Editing a minibinder against an Oscillospiraceae HTH luxR-type protein

The target was an HTH luxR-type domain-containing protein from Oscillospiraceae.

Target sequence: MEPRTLEELYRRYAGELYLYAYSLCQNEAQAQDLTAEAFCRALLALDGADAGWRSWLYKVCRNLWLDQVRRSRRLAPEPPGPELAAEGDVLEELLQEERRRAVYRAVQALSPVDREIVTLHYYGGLSLKEAGEAMGLTPGAARTLLCRARKKLKSRLEGQI

Starting binder: NLEKLFEEFYELREEYKFLEKKAEESKDPADKKKTKKKLKKVYKKLKKVFKKIISLYLDENGGETLNKAFEKLEEFAKQ

Predicted starting complex, target first:
């Protein structure tokens, strides 16, 4: 695989994958680690850069996250309170408009499952089929989940924009 | 600086692929184990370099990427 192809894949997918990874772990350092690991595995894959590579990249990232979650549950007690970023929220700080910050916060407040389908579809630009494949859902289940997540997001944003 | 990091990543990726093939073709268990240890070291370097690449991307492009990602959500939320 040529160096130009590696850089093209990075430019196309790095931002969206990072946003997705951040939506999973809500931690800057962990999101960077997940993104780097997923990209490294994907870019080391032999001749894997085809039509399915994007969906595969997100699946790799998600599986890495799930492995870390399973490992953490075996080694540590359950988290006691609401999940918030331990550090300042780098992504929120990049948003200039309060309207966009409100949308960002509303997405972060969704349940993990609702947040995941929203971020795959809107941040990653994945179709419902692609997002379903990444999450291990049928297309119908993915559609129902996204519809529910949209309703919750709209309700949280009502009157704030 | 980003271009330099990609050059470093590419060189490490080619080294990794060479060592991976060497380990697969090795008939000597001791040589195979030694090669796999080298693979682990190269992989750690690959990951470290790419973490720098991601960090630079966020510094340079994070705001624009977020704005594009939120456009659909903003229009949906206004309905």
């Amino acid at each position: 695989m040529e160096p130009r192809t590696l850089e093209e894949l990075y430019r196309r997918y790095a931002g969206e994958l990072y946003l997705y990874a951040y939506s999973l772990c809500q931690n800057e350092a962990q999101a960077q680690d997940l993104t780097a690991e997923a990209f490294c595995r994907a870019l080391l894959a032999l001749d894997g850069a085809d039509a399915g590579w994007r969906s595969w990249l997100y699946k790799v990232c998600r599986n890495l996250w799930l492995d870390q979650v399973r490992r953490s549950r075996r080694l540590a007690p359950e988290p006691p309170g609401p999940e918030l970023a331990a550090e300042g929220d780098v992504l929120e700080e990049l948003l200039q408009e309060e309207r966009r910050r409100a949308v960002y916060r509303a997405v972060q407040a969704l349940s993990p499952v609702d947040r995941e389908i929203v971020t795959l579809h809107y941040y990653g630009g994945l179709s419902l089929k692609e997002a379903g494949e990444a999450m291990g859902l049928t297309p119908g289940a993915a559609r129902t989940l996204l519809c529910r997540a949209r309703k919750k997001l709209k309700s949280r944003l009502e009157g704030q924009i | 600086n980003l271009e330099k990091l990609f050059e470093e990543f590419y060189e490490l990726r080619e080294e990794y692929k060479f060592l991976e093939k060497k380990a697969e073709e090795s008939k000597d268990p001791a040589d195979k184990k030694k090669t796999k240890k080298k693979l682990k070291k190269v992989y750690k370097k690959l990951k470290k370099v790419f973490k720098k690449i991601i960090s630079l991307y966020l510094d340079e492009n994070g705001g624009e990427t977020l704005n594009k990602a939120f456009e659909k959500l903003e229009e949906f939320a206004k309905q």

Every structure and outcome here was computed by structure prediction, not measured in a laboratory.

1. The first variant combined the binder edits F50Y and F76W. Phe50 had rested against target Tyr10, Ala36, Phe39, Cys40 and Leu43, and Phe76 against target Arg150 and Lys154. The pair ranked worse than the starting design, which remained the baseline. Trp76 reached more of the target and hydrogen-bonded to its Tyr122, but Tyr50 lost target Leu43. A hydroxyl may be awkward in that largely nonpolar patch, though either edit could have been responsible.

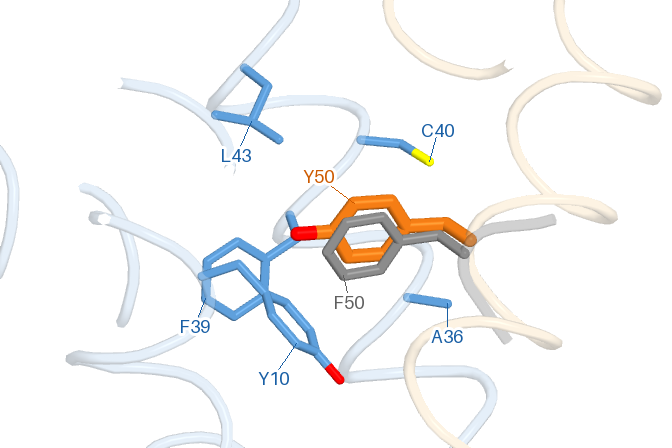
F50Y beside target Tyr10, Ala36, Phe39, Cys40 and Leu43, with the old side chain gray, the new one orange and target residues blue. Here and below, any dashes link polar atoms that lie close in one sampled model; the text goes by what most predictions agree on, which may be fewer bonds.

2. F6M and E74D replaced a phenylalanine lying on target Glu7 and Tyr10 and a glutamate salt-bridged to target Arg100. The ranking held level, and neither edit was kept. Met6 added target Leu6, while Asp74 paired with target Arg99 instead, plausibly an even trade between neighboring arginines.

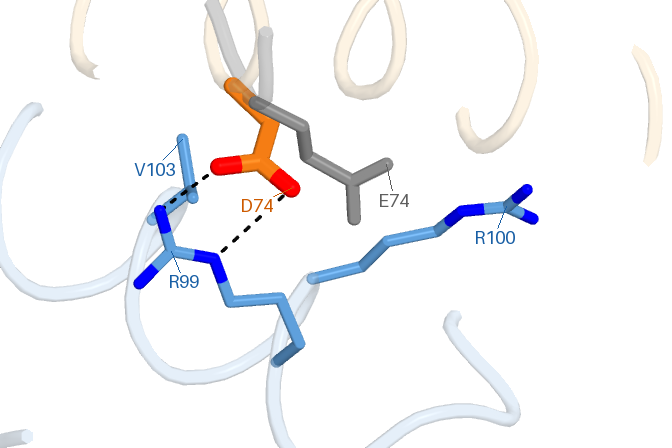
E74D with target Arg99, Arg100 and Val103.

3. K47Y, F50K and F76I came together. Lys47 had formed salt bridges with target Asp33 and Glu37, Phe50 had covered the patch around target Phe39, and Phe76 had touched target Arg150 and Lys154. This variant ranked far lower and was dropped. The binder could no longer be placed reliably, leaving no contacts to interpret. I suspect the cost of burying a lysine charge at position 50, but that edit was not isolated.

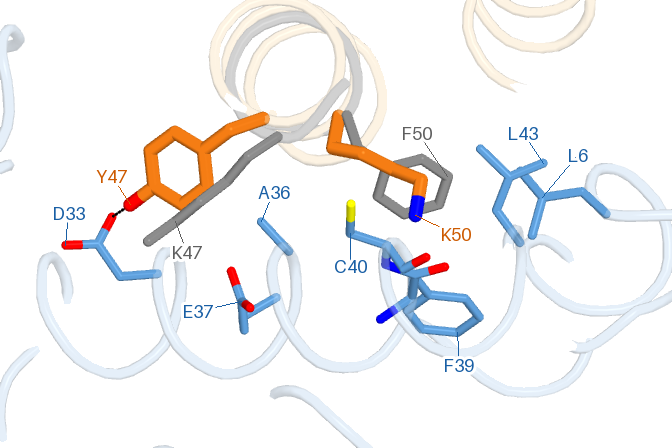
F50K and K47Y with target Asp33, Glu37, Phe39, Cys40 and Leu43.

4. F6L and A69G shrank the side chains facing target Glu7 and Tyr10, and target Tyr123, respectively. They were expected neither to help nor to hurt, so the baseline stood. Leu6 of the binder held only target Glu7, and Gly69 scarcely reached target Tyr123, suggesting that the lost contacts mattered little.

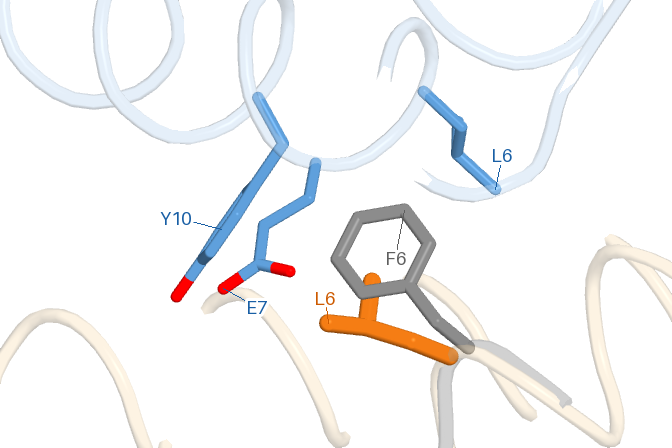
F6L with target Leu6, Glu7 and Tyr10.

5. R13Y was paired with F50M. Arg13 had touched target Leu6 and Leu44 and hydrogen-bonded to the backbone of target Leu43; Phe50 sat in the patch around target Phe39. The variant ranked higher and became the baseline. Tyr13 gave up the hydrogen bond but lay against target Met1, Leu6 and Leu44, while Met50 kept its predecessor's partners except target Leu43. A ring may suit those leucines better than a charge, and flexible methionine may settle more easily into its patch; the credit could not be divided.

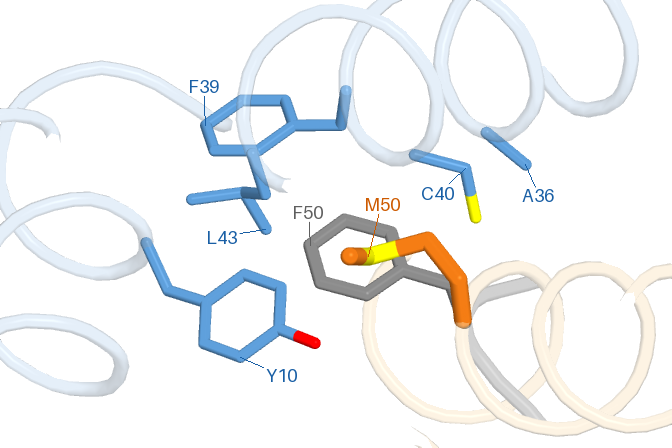
F50M with target Tyr10, Ala36, Phe39, Cys40 and Leu43.

6. A69G returned alongside L73F. Ala69 had touched target Tyr123, and Leu73 target Val103, Tyr122 and Tyr123. By the score this was a tie, and the edits were left behind. Phe73 extended to target Val107 and Val118 as Gly69 nearly lost contact. Either the effects cancelled or both were small.

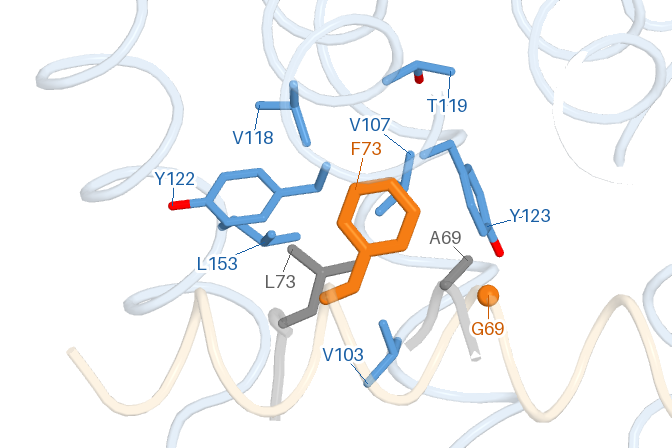
L73F and A69G with target Val103, Val107, Val118, Tyr122 and Tyr123.

7. F70E and L73Q put polar side chains where Phe70 had met target Leu95, Val103, Tyr104 and Tyr123, and Leu73 had met target Val103, Tyr122 and Tyr123. The variant ranked about the same and was not adopted. Gln73 retained only target Val103. Glu70 lay against target Arg100, Val103 and Tyr104 and hydrogen-bonded to the Tyr104 backbone, perhaps offsetting some lost nonpolar contact, though the contacts did not fully explain such tolerance.

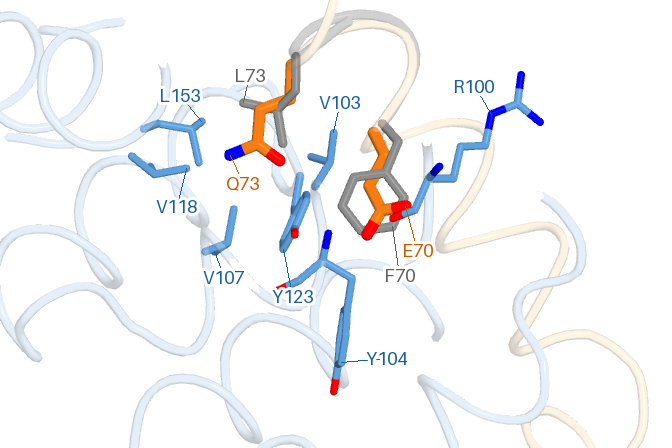
L73Q and F70E with target Arg100, Val103, Tyr104 and Tyr123.

8. This variant carried F6Y, E71K and L73F. Phe6 had touched target Glu7 and Tyr10, Glu71 had grazed target Arg100, and Leu73 had adjoined target Val103, Tyr122 and Tyr123. No real change in stability was predicted, and the baseline stayed. Tyr6 kept the same partners, and Phe73 again reached target Val107 and Val118. Lys71 brought a positive charge close to target Arg100, which may have offset any gain.

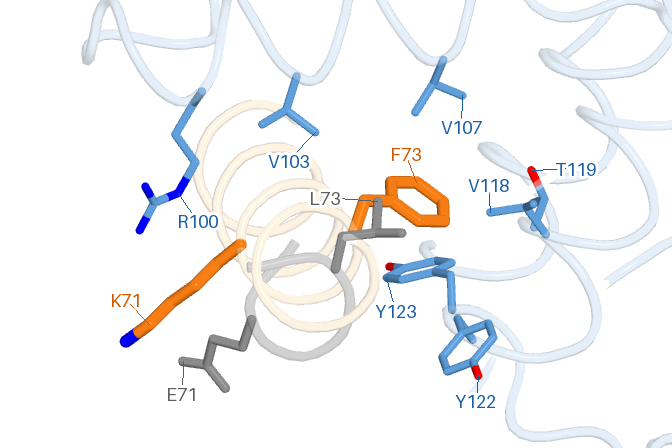
L73F and E71K with target Arg100, Val107, Val118, Tyr122 and Tyr123.

9. Y13F and E14Y changed adjacent binder residues: Tyr13, on target Met1, Leu6 and Leu44, and Glu14, only just in reach of target Met1. They ranked level with the baseline and went no further. Phe13 exchanged target Leu6 for Leu43, and Tyr14 hydrogen-bonded to the target Met1 backbone. The hydroxyl at position 13 appeared dispensable.

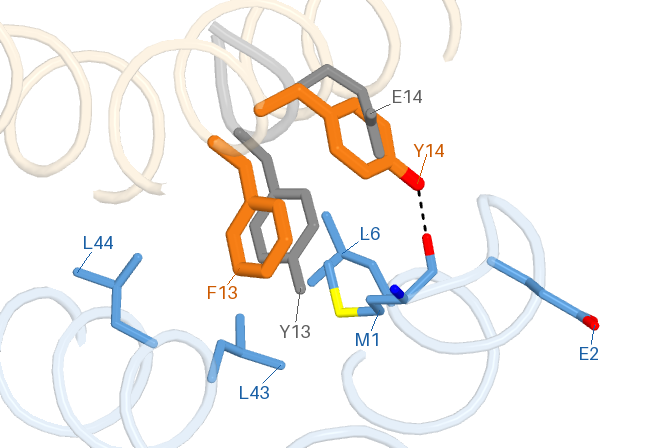
Y13F and E14Y with target Met1, Leu6, Leu43 and Leu44.

10. F6L, N67H and E74N were tried together. Phe6 had lain on target Glu7 and Tyr10, while Asn67 had hydrogen-bonded to target Arg100 and Glu74 had salt-bridged to it. The result was neither superior nor inferior by the score, and nothing was retained. The new leucine touched target Leu6 and Tyr10, His67 preserved the hydrogen bond, and Asn74 formed one with target Arg99. A neutral polar group seemed adequate at position 74.

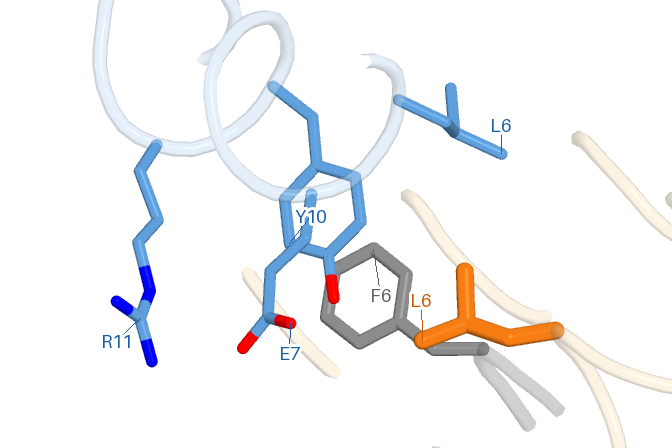
F6L with target Leu6, Glu7, Tyr10 and Arg11.

11. F6L was then combined with A69I, altering the contacts with target Glu7 and Tyr10 and with target Tyr123. The ranking was essentially unmoved, as was the baseline. The leucine again met target Leu6 and Tyr10, and Ile69 added target Glu16 and Leu19. Position 69 apparently had room for more bulk without rewarding it.

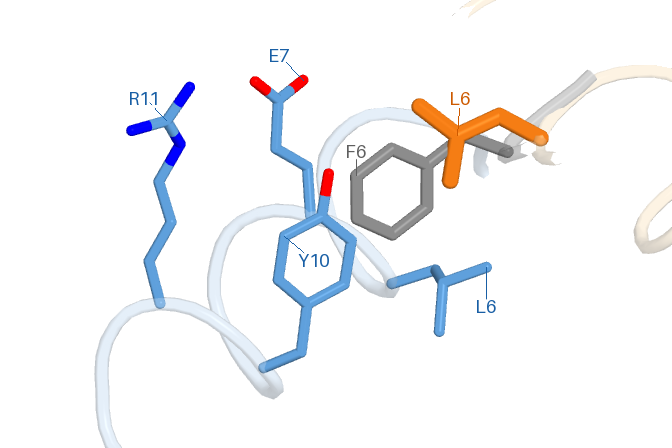
F6L with target Leu6, Glu7, Tyr10 and Arg11.

12. L2E and F70M edited opposite ends of the binder. Leu2 had only brushed target Arg11, whereas Phe70 had contacted target Leu95, Val103, Tyr104 and Tyr123. Together they were predicted to stabilize the complex, and both entered the baseline. The new glutamate formed a salt bridge with target Arg11, and Met70 kept the ring's partners while adding target Arg100. Turning a marginal contact into a charge pair was a plausible source of the gain, although the methionine may also have contributed.

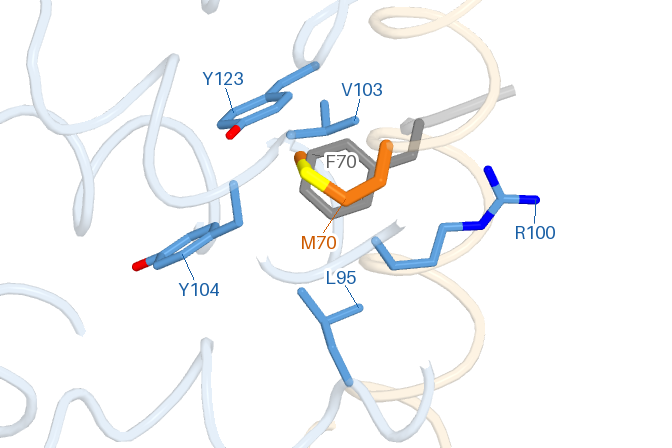
F70M with target Leu95, Arg100, Val103, Tyr104 and Tyr123.

13. Y16H, F76L and A77L followed. Tyr16 had touched target Leu44; in this baseline, Phe76 lay against target Tyr122, Leu146, Arg150 and Leu153, and Ala77 against Leu153. The variant ranked on a par with the baseline and was set aside. His16 and Leu77 kept their partners, while Leu76 held only target Tyr122 and a backbone hydrogen bond to target Arg150. The ring at position 76 therefore seemed less important than its contacts implied.

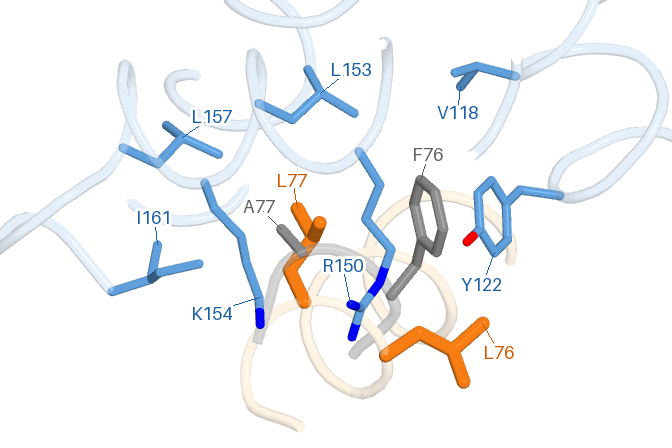
F76L and A77L with target Tyr122, Arg150, Leu153 and Leu157.

14. K47V, I53L and Q79N came as a set. Lys47 had salt-bridged to target Asp33 and Glu37, Ile53 had lain on target Tyr10 with a backbone hydrogen bond, and Gln79 had made a backbone hydrogen bond with target Arg150. This variant was superior by the score, and all its edits were carried forward. Leu53 and Asn79 reproduced the old contacts, while Val47 traded the salt bridges for target Cys40. Exposed charge pairs often contribute little, so extending the nonpolar surface beside Met50 may have been worth more, but valine was never tested alone.

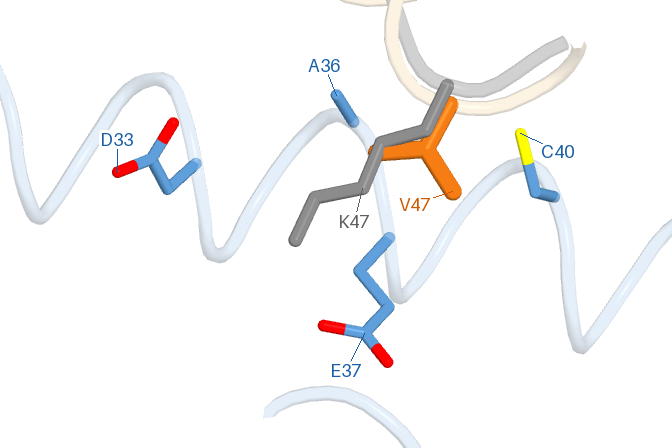
K47V with target Asp33, Ala36, Glu37 and Cys40.

15. The edits here were E2K, L53Q and E74D. Binder Glu2 had paired with target Arg11, Leu53 had rested on target Tyr10, and Glu74 now paired with target Arg99 and touched Val103. The combination was expected to hurt and was discarded. Lys2 found no stable partner, whereas Gln53 and Asp74 kept the earlier contacts. Since E74D had appeared harmless in variant 2, the charge reversal was the likeliest cause, though a polar residue at position 53 could also have cost something.

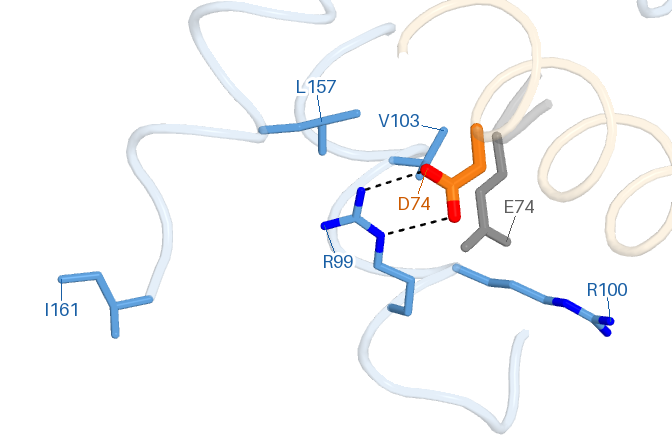
E74D with target Arg99, Arg100 and Val103.

16. M50L and G62L placed leucines where Met50 had met target Ala36, Phe39 and Cys40, and Gly62 had hardly reached target Leu94. The variant ranked no better or worse, leaving the baseline in place. Leu50 added target Leu43, and Leu62 touched target Tyr18, Leu19, Leu91 and Leu94. Both patches seemed to accept an aliphatic side chain, but the contacts did not show why no gain followed.

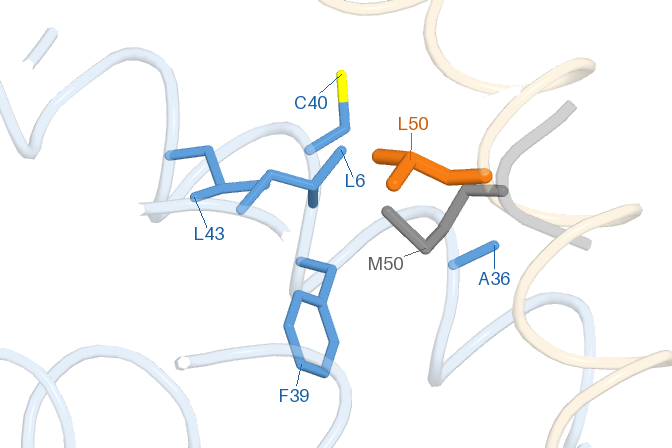
M50L with target Ala36, Phe39, Cys40 and Leu43.

17. Y57V and E74T shortened Tyr57, which had spanned target Tyr10, Arg11, Ala14 and Gly15, and Glu74, the partner of target Arg99. The complex was predicted to be about as stable as before, and neither edit was taken up. Val57 touched target Ala14 and Tyr18, and Thr74 met Arg99 without a salt bridge. New contacts from binder Leu58 to target Leu91 and Leu94 may have compensated.

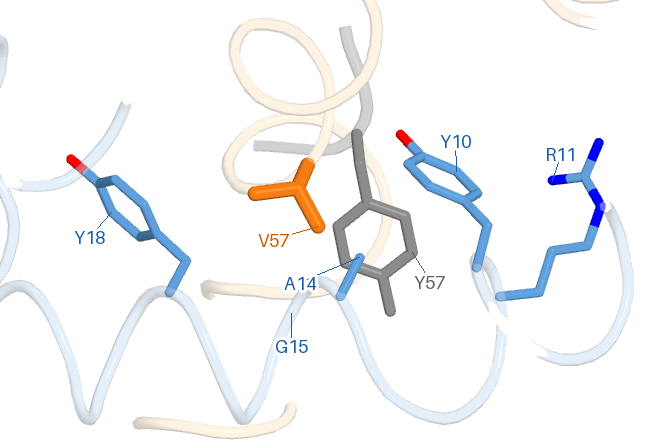
Y57V with target Tyr10, Arg11, Ala14, Gly15 and Tyr18.

18. G62Y and K78Y replaced the glycine near target Leu94 and a lysine close to the like charge of target Arg99. The variant was inferior by the score and was not kept. Tyr62 contacted target Gly15, Tyr18, Leu19, Leu91 and Leu94 and hydrogen-bonded to the Leu19 backbone, while Tyr78 touched target Leu157. However, binder Ile54, Tyr57 and Thr65 each lost a contact. The ring may have crowded a space that had accommodated leucine, although K78Y could not be excluded.

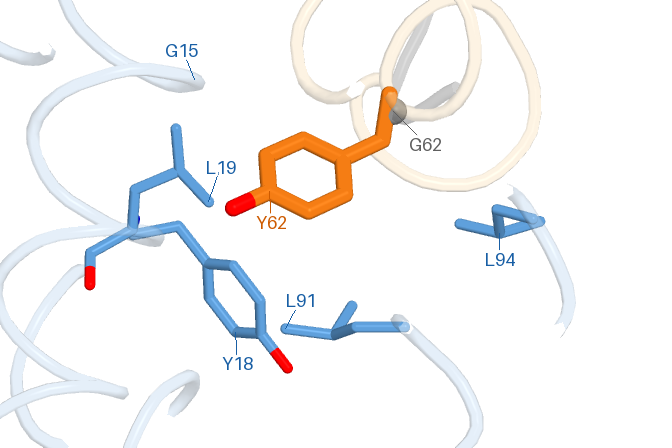
G62Y with target Gly15, Tyr18, Leu19, Leu91 and Leu94.

The best design was variant 14, carrying L2E, R13Y, K47V, F50M, I53L, F70M and Q79N. It ranked far better than the start, and its interface was predicted with confidence.

Final binder: NEEKLFEEFYELYEEYKFLEKKAEESKDPADKKKTKKKLKKVYKKLVKVMKKLISLYLDENGGETLNKAMEKLEEFAKN

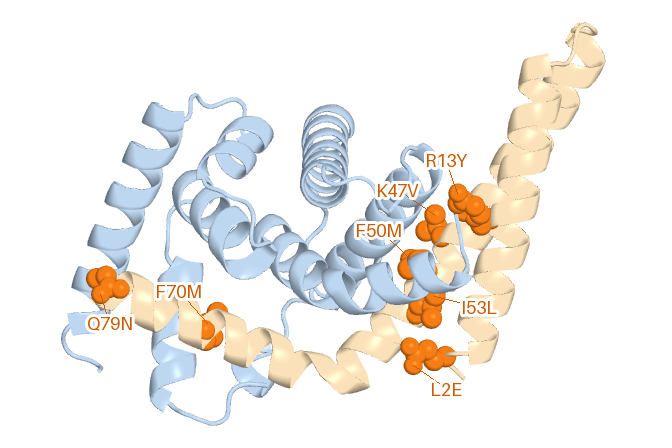
The whole final complex, with the target pale blue, the binder pale orange and the side chains that differ from the start as orange spheres.

For this target, the predictions favored a mostly nonpolar face with polar contacts at its edges, with the caveat that edits were always tested in groups. Binder position 50 did best with methionine or leucine against target Ala36, Phe39 and Cys40, with valine nearby at 47 and an aromatic ring at 13 on target Leu44. Binder Leu53, Ile54 and Tyr57 continued that face along target Tyr10 and Ala14. Farther along, Leu66, Met70, Leu73 and Phe76 covered the target surface around Leu95, Tyr104, Tyr122 and Tyr123, a region that tolerated considerable substitution. At the edge, the predictions favored an acid at binder position 2, opposite target Arg11, while positions 6, 69 and 74 accepted varied side chains.

The choices to avoid, judging from the lower-ranked variants, were lysine or tyrosine at binder position 50, a positive charge at 2 and possibly a large ring at 62. Adding contacts did not by itself ensure a better predicted complex.